# A nanobody against a LytTR family DNA-binding domain-containing protein

The surface this nanobody covers is a patch of strands bordered by loops, on a LytTR family DNA-binding domain-containing protein from Prevotella. The strands offer aromatic rings, threonines and backbone groups available for hydrogen bonding, while the loops add charged and hydrophobic side chains.

Target sequence: MKLKLYNRDEIFLVNLDTVLYFKAEDHYTSVYYAKDTKQFLPFWLSQLEEAIKNQTNSSESFVRAGRSHLLNFEKVVHVSVAKETVTMYDNVDTFVTVHVSRSVVKDLAKIMKDGESKDKSCRGGEKKFHKPSTGLDFIF

Starting nanobody: QVQLQESGGGLVQAGGSLRLSCVASGRIFDDTLMVWFRQAPGKERKFVAAIQNDKTFYAESVKGRFTISRDNAKNTVHLQMNSLKPEDTAVYYCHSYDSDANENYWGKGTQVTVSS

This is the structural model for those sequences.
Amino acid sequence: MKLKLYNRDEIFLVNLDTVLYFKAEDHYTSVYYAKDTKQFLPFWLSQLEEAIKNQTNSSESFVRAGRSHLLNFEKVVHVSVAKETVTMYDNVDTFVTVHVSRSVVKDLAKIMKDGESKDKSCRGGEKKFHKPSTGLDFIF
Amino acid sequence: QVQLQESGGGLVQAGGSLRLSCVASGRIFDDTLMVWFRQAPGKERKFVAAIQNDKTFYAESVKGRFTISRDNAKNTVHLQMNSLKPEDTAVYYCHSYDSDANENYWGKGTQVTVSS
């Protein structure tokens, strides 16, 4: 699933299937593919959220974690409420942990424990989250 | 910095057993994620087994045949491999993930060859 982003002088292509998370910086957004592998995008995190929603069917897989993080929920393998952390696995050989707000980590932990809220009577507002049946079998 | 060293690999006939060990140069804690991966020639590295706290996890292809265990007093993780098949032939890598430091550590690997 490819995301296309444009500014005046440049075109940016992001393969969402390989993204672990996005992190807002002061003047740009970092895209993390692994701990030390990242791409800088001259866009706000909110612009990336809107682009994902408008260009792809992957908006259900990305979850906003506070003001500064947008996590690929398909890559999440562990959530610690006590440490306020989310751990992701790239499905190859790399684990990465990010710190998120207490409220976000509690929400993620509840979703992962309960298996997902498809049973909610959804109208307006609520995104559906579901874990892939693969990629998470070694932690949960 | 953590350094990992695997041992116990070798040549074994199908149906046989091997016990792999991974010794860490630093202390490993119960909440340290320790993982065994394997890589066959020309293929991507694949997950085999993991241990974190008292919980163990296995790839479907090894369930019931492989057992991961940890000895924190010796800073060692083991992989007991029973009922070995030629398909288990690979280099086996020990992996440690320190979530507090956000660091991934790898051993150099040990060769396991299962002959028919």

Numbering is sequential along each chain and follows no antibody scheme. The target's strands contribute H78, T85, T87, Y89 and T94 to T97. Its loops contribute K35, K83, V92, D93 and a stretch near the C-terminus, T134 to I139.

All structures here, and all verdicts on whether an edit helps, hurts or leaves binding alone, come from computation rather than measurement. Each trial edits the template, the best nanobody up to that point.

## Trial 1: Y97W

Y97, in the binder's CDR3, lies against target T87, F95 and V96 and hydrogen-bonds to both the side chain and backbone of target T97. Replacing it with tryptophan gives a predicted loss, so the template is unchanged. The variant has no reliable placement on the target; the larger indole may not fit the space.

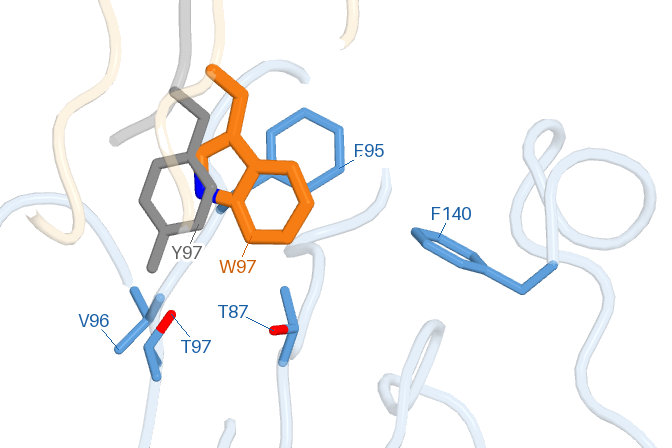
Y97W beside target T87, F95, V96 and T97, with the old side chain gray, the new one orange and target residues blue. Here and below, any dashes link polar atoms that lie close in one sampled model; a bond that most other predictions lack is treated as absent in the text.

## Trial 2: N102H

N102, also in CDR3, rests on target V96 and hydrogen-bonds to the backbone of target T97. Histidine here brings a predicted loss and is dropped. The modelled complex is too uncertain to show contacts, but an imidazole may be unable to reproduce the small amide's bonding geometry.

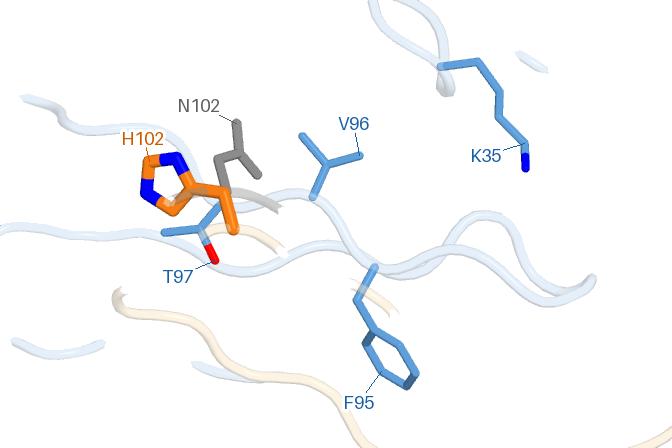
N102H near target K35, F95, V96 and T97.

## Trial 3: Y97F

This edit removes the hydroxyl from binder Y97, which contacts target T87, F95 and V96 and bonds to T97. The result is a predicted gain, and Y97F enters the template.

The ring keeps its packing but gives up the hydrogen bonds. Binder S99 now bonds to target K83 and, through its backbone, to target T97, while binder N102 leaves target V96. Removing the hydroxyl probably lets the loop settle into a better arrangement.

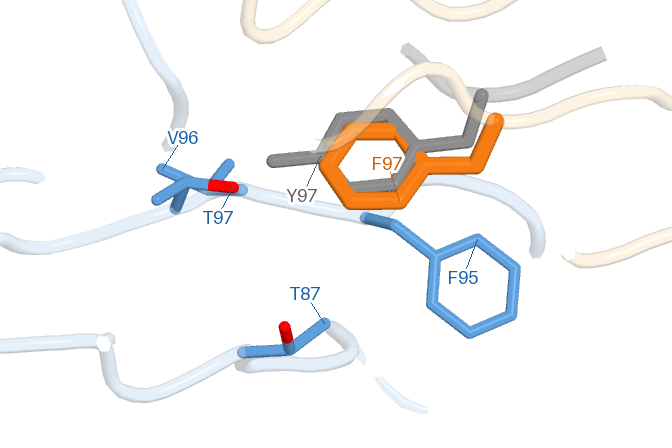
Y97F among target T87, F95, V96 and T97.

## Trial 4: N102M

Binder N102 now sits against target K35 and T97, bonding to the backbone of T97 and, through its own backbone, to K35. Methionine produces a large predicted loss and is rejected. No dependable pose emerges, plausibly because a thioether cannot replace the amide as a partner for the target's backbone.

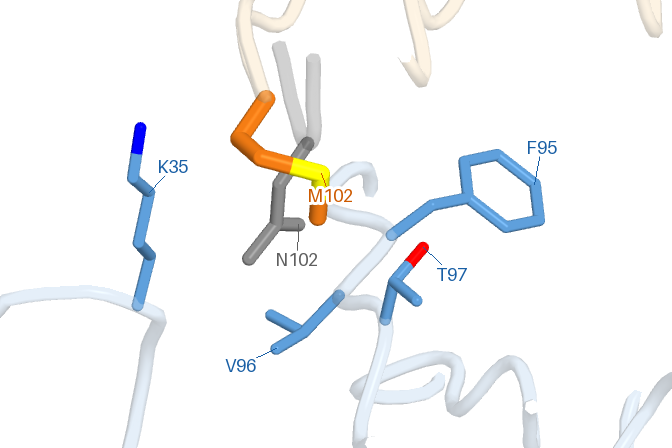
N102M laid onto the earlier design's pose, near target K35, F95, V96 and T97.

## Trial 5: Q52M/A101L

Q52, in the binder's CDR2, only grazes target H78 and F138, and A101, in CDR3, only grazes target K35. Together the edits yield a predicted gain, and both are carried forward.

M52 settles against target H78, while L101 remains marginal to K35. A flexible nonpolar chain may suit the histidine ring, but neither edit is tested alone, so neither can take the credit.

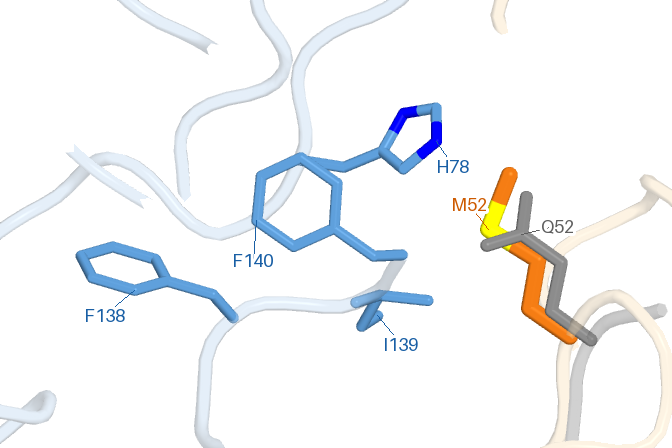
Q52M near target H78, F138, I139 and F140.

## Trial 6: L33Q/Y58T

Binder L33, in CDR1, presses on target F95, and Y58, in CDR2, brushes target G135. A large predicted loss follows, and the template stands. The variant cannot be placed with confidence. A polar amide may be a poor neighbor for the target's phenyl ring, though losing the tyrosine could also disturb CDR2.

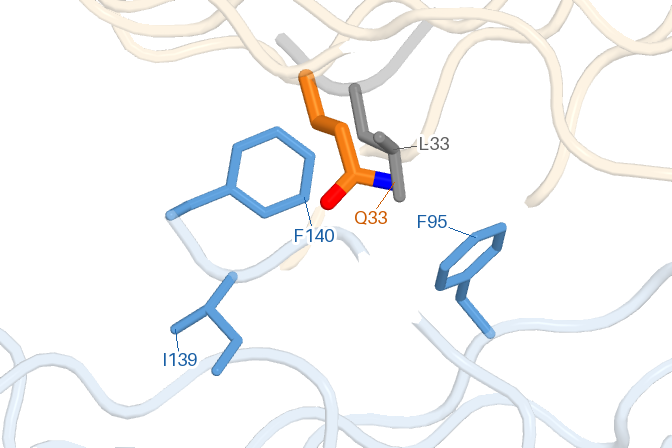
L33Q near target F95, I139 and F140.

## Trial 7: F57Y/F97Y

Each edit adds a hydroxyl to a binder ring. F57, in CDR2, covers target L136 to I139, and F97 covers target T87, F95, V96 and T97. The pair is a predicted loss and is not kept.

Y57 only skims the target loop. Y97 regains its bonds to target T97 and binder N102 returns to target V96, but binder S99 loses its bonds to target K83 and T97. This reversal of trial 3 suggests that F97Y contributes, although F57Y may share the cost.

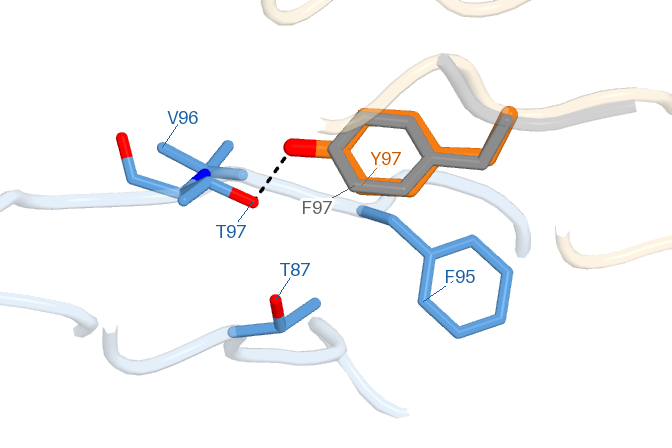
F97Y among target T87, F95, V96 and T97.

## Trial 8: N102D/N104M

Binder N102 contacts target K35 and bonds to the backbone of target T97. N104, further along CDR3, lies on target T94 and F95 and bonds to the backbone of F95. Changing both causes a large predicted loss, and both asparagines stay.

There is no trustworthy pose to inspect. Neither aspartate nor methionine can donate a side-chain hydrogen bond to a backbone carbonyl, so either edit could be responsible.

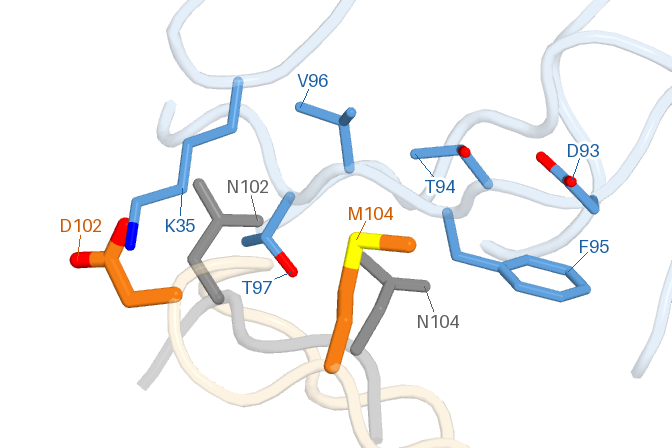
N102D/N104M laid onto the earlier design's pose, near target K35 and D93 to T97.

## Trial 9: S99F

S99, in the binder's CDR3, hydrogen-bonds to target K83 and uses its backbone to bond to target T97. With phenylalanine there is a predicted loss, so serine remains.

The ring reaches target H78 and T87, but both hydrogen bonds disappear. So do binder D31's salt bridge with target K83 and binder F37's contact with target F95. The bulky ring probably pushes the loop out of position.

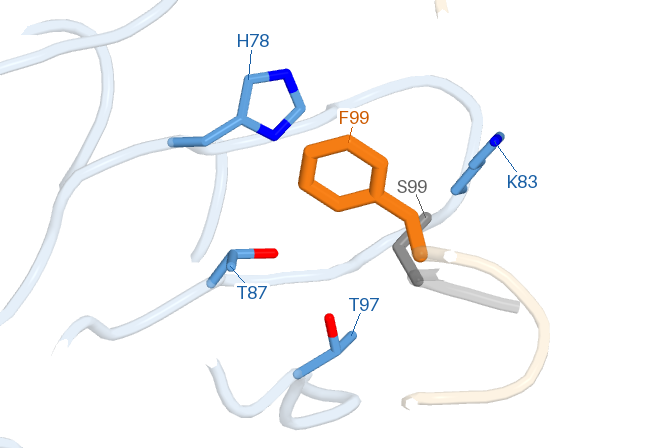
S99F near target H78, K83, T87 and T97.

## Trial 10: F57S

Binder F57 spreads over target L136, D137, F138 and I139. Shrinking it to serine leaves predicted binding about the same, and the template keeps phenylalanine.

S57 touches target L136 and hydrogen-bonds to the backbone of G135 and D137. These polar contacts may make up for the lost ring.

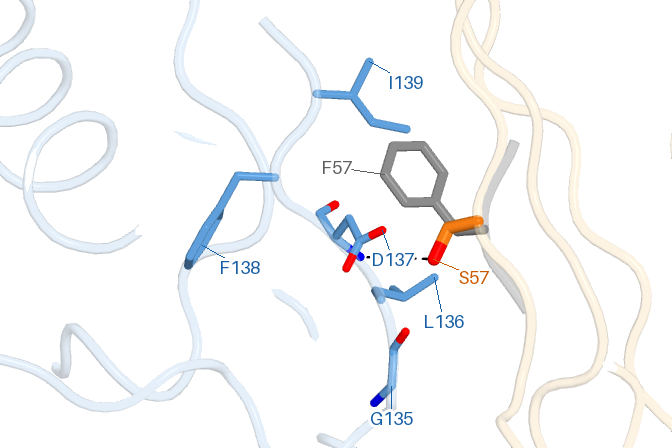
F57S beside the target loop from G135 to I139.

## Trial 11: S99I

Binder S99, with its bonds to target K83 and T97, now becomes isoleucine. This earns a predicted gain and joins the template.

I99 nestles against target K83 and T85 and keeps the backbone bond to target T97, although binder F37 loses touch with target F95, and binder K55 with target F140. Isoleucine favors an extended backbone, and it seems to add nonpolar contact without the disruption that phenylalanine causes.

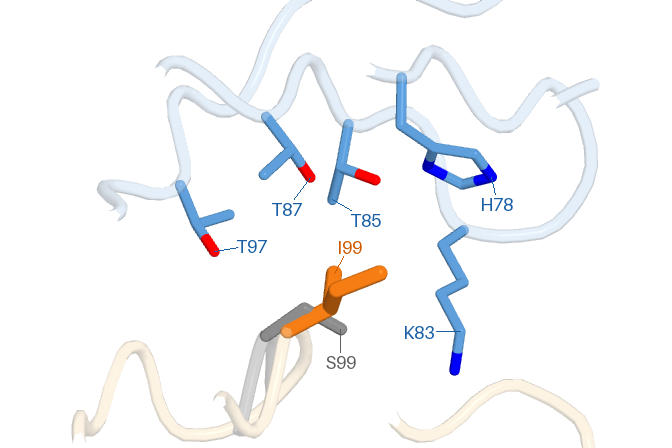
S99I near target H78, K83, T85, T87 and T97.

## Trial 12: N104Y

Binder N104 rests on target T94 and bonds to the backbone of target F95. Tyrosine incurs a large predicted loss and is discarded. The pose is uncertain, but a long aromatic side chain is unlikely to reach the backbone as a short amide does.

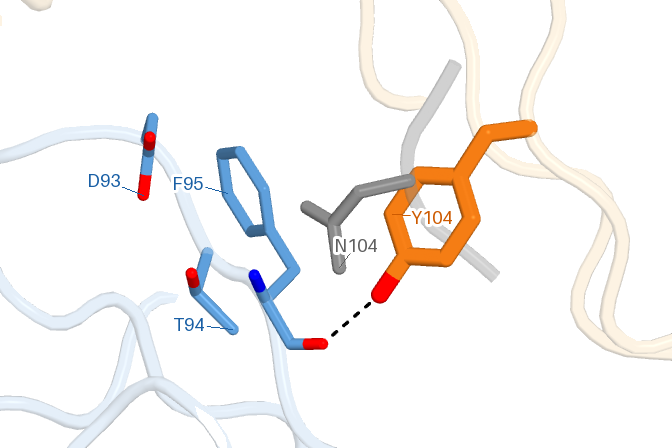
N104Y near target D93, T94 and F95.

## Trial 13: H95Y/F97I

In the binder's CDR3, H95 leans on target F95, and F97 spans target T87, F95, V96 and T97. The outcome is a large predicted loss, and neither edit is retained. No convincing complex forms in the model. Tyrosine may crowd the target's ring, or isoleucine may cover the strands poorly; the trial cannot separate these effects.

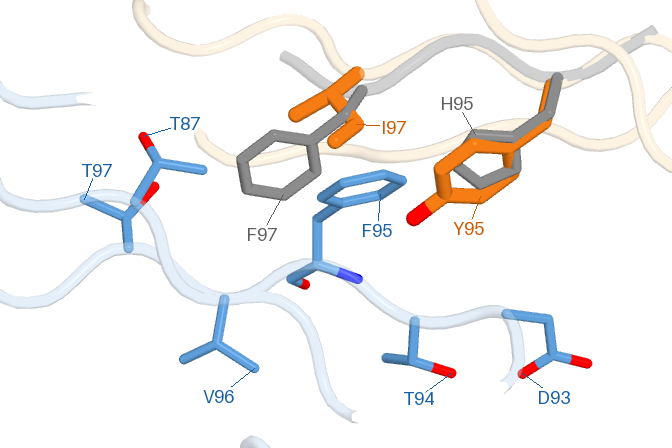
F97I/H95Y laid onto the earlier design's pose, near target T87 and D93 to T97.

## Trial 14: F97L

Leucine replaces binder F97 over target T87, F95, V96 and T97. This edit alone brings a large predicted loss, so phenylalanine stays. The variant lacks a reliable pose. Considered with tryptophan and tyrosine, it suggests that the site needs a flat ring of phenylalanine's size as well as hydrophobicity.

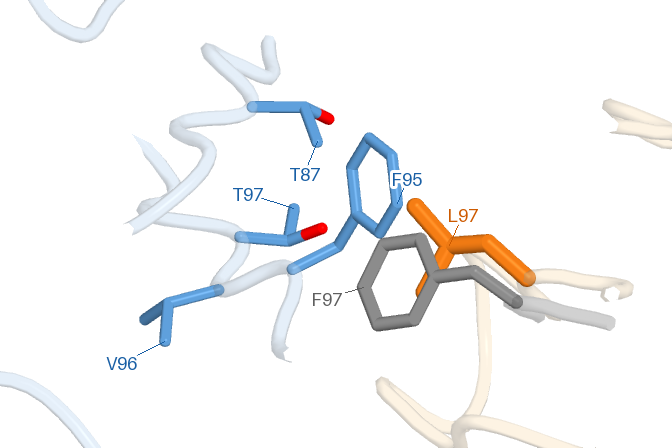
F97L among target T87, F95, V96 and T97.

## Trial 15: M52L

Binder M52 touches target H78 and I139. Leucine makes no appreciable difference to predicted binding and is not adopted.

L52 keeps the H78 contact, while binder D31 gains packing with target K83, and binder F37 with target F95. The two similarly sized nonpolar side chains appear interchangeable here.

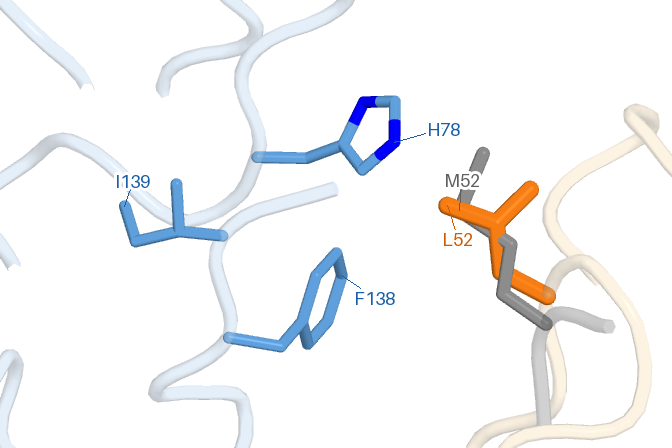
M52L near target H78, F138 and I139.

## Trial 16: M52A

Alanine removes most of the binder side chain that meets target H78 and I139. Predicted binding holds roughly steady, and methionine remains in the template.

A52 instead contacts target F140, as do binder L33 and I99. The target's tail may shift to compensate, which suggests that the H78 contact is dispensable.

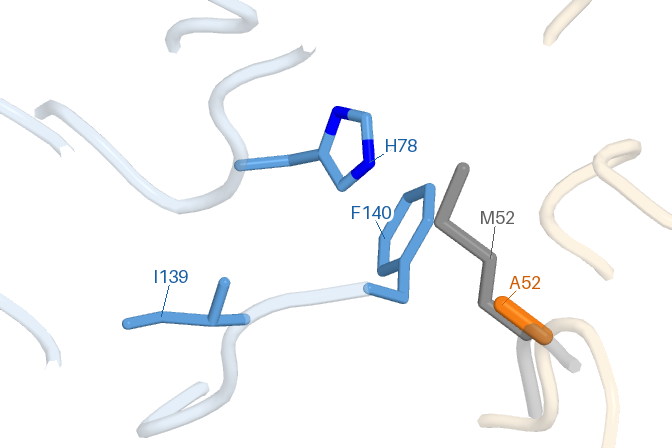
M52A near target H78, I139 and F140.

## The final design

The best design carries Q52M/Y97F/S99I/A101L. It shows a large predicted gain over the starting nanobody, and its interface is modelled with confidence.

Final nanobody: QVQLQESGGGLVQAGGSLRLSCVASGRIFDDTLMVWFRQAPGKERKFVAAIMNDKTFYAESVKGRFTISRDNAKNTVHLQMNSLKPEDTAVYYCHSFDIDLNENYWGKGTQVTVSS

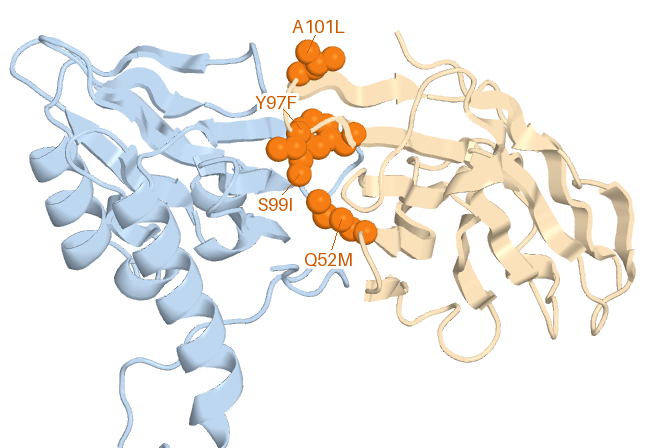
The whole final complex, with the target pale blue, the binder pale orange and side chains that differ from the start as orange spheres.

## What this target wants from a binder

The predictions favor a CDR3 fitted closely to the target strand from T94 to T97. At binder position 97 they prefer phenylalanine: tyrosine and tryptophan do less well, and leucine does far worse. At binder position 99 they favor isoleucine, which adds packing and preserves the backbone bond to target T97, over serine or bulky phenylalanine. Binder positions 102 and 104 appear to need asparagine's small amide to bond with the target's backbone, since every variant replacing either is a predicted loss.

Around this core, binder L33, V35 and H95 contact target F95, and framework F37 and W106 lie by target D93. Salt bridges join binder D31 and D100 to target K83, E103 to target K35, and R45 to target D93. These residues are untested or changed only in pairs, so their individual importance is unknown.

CDR2 looks more permissive, accepting methionine, leucine or alanine at binder position 52 and phenylalanine or serine at 57. The predictions favor exploring there, while avoiding edits that remove the ring at binder position 97, crowd position 99 or replace the asparagines at 102 and 104.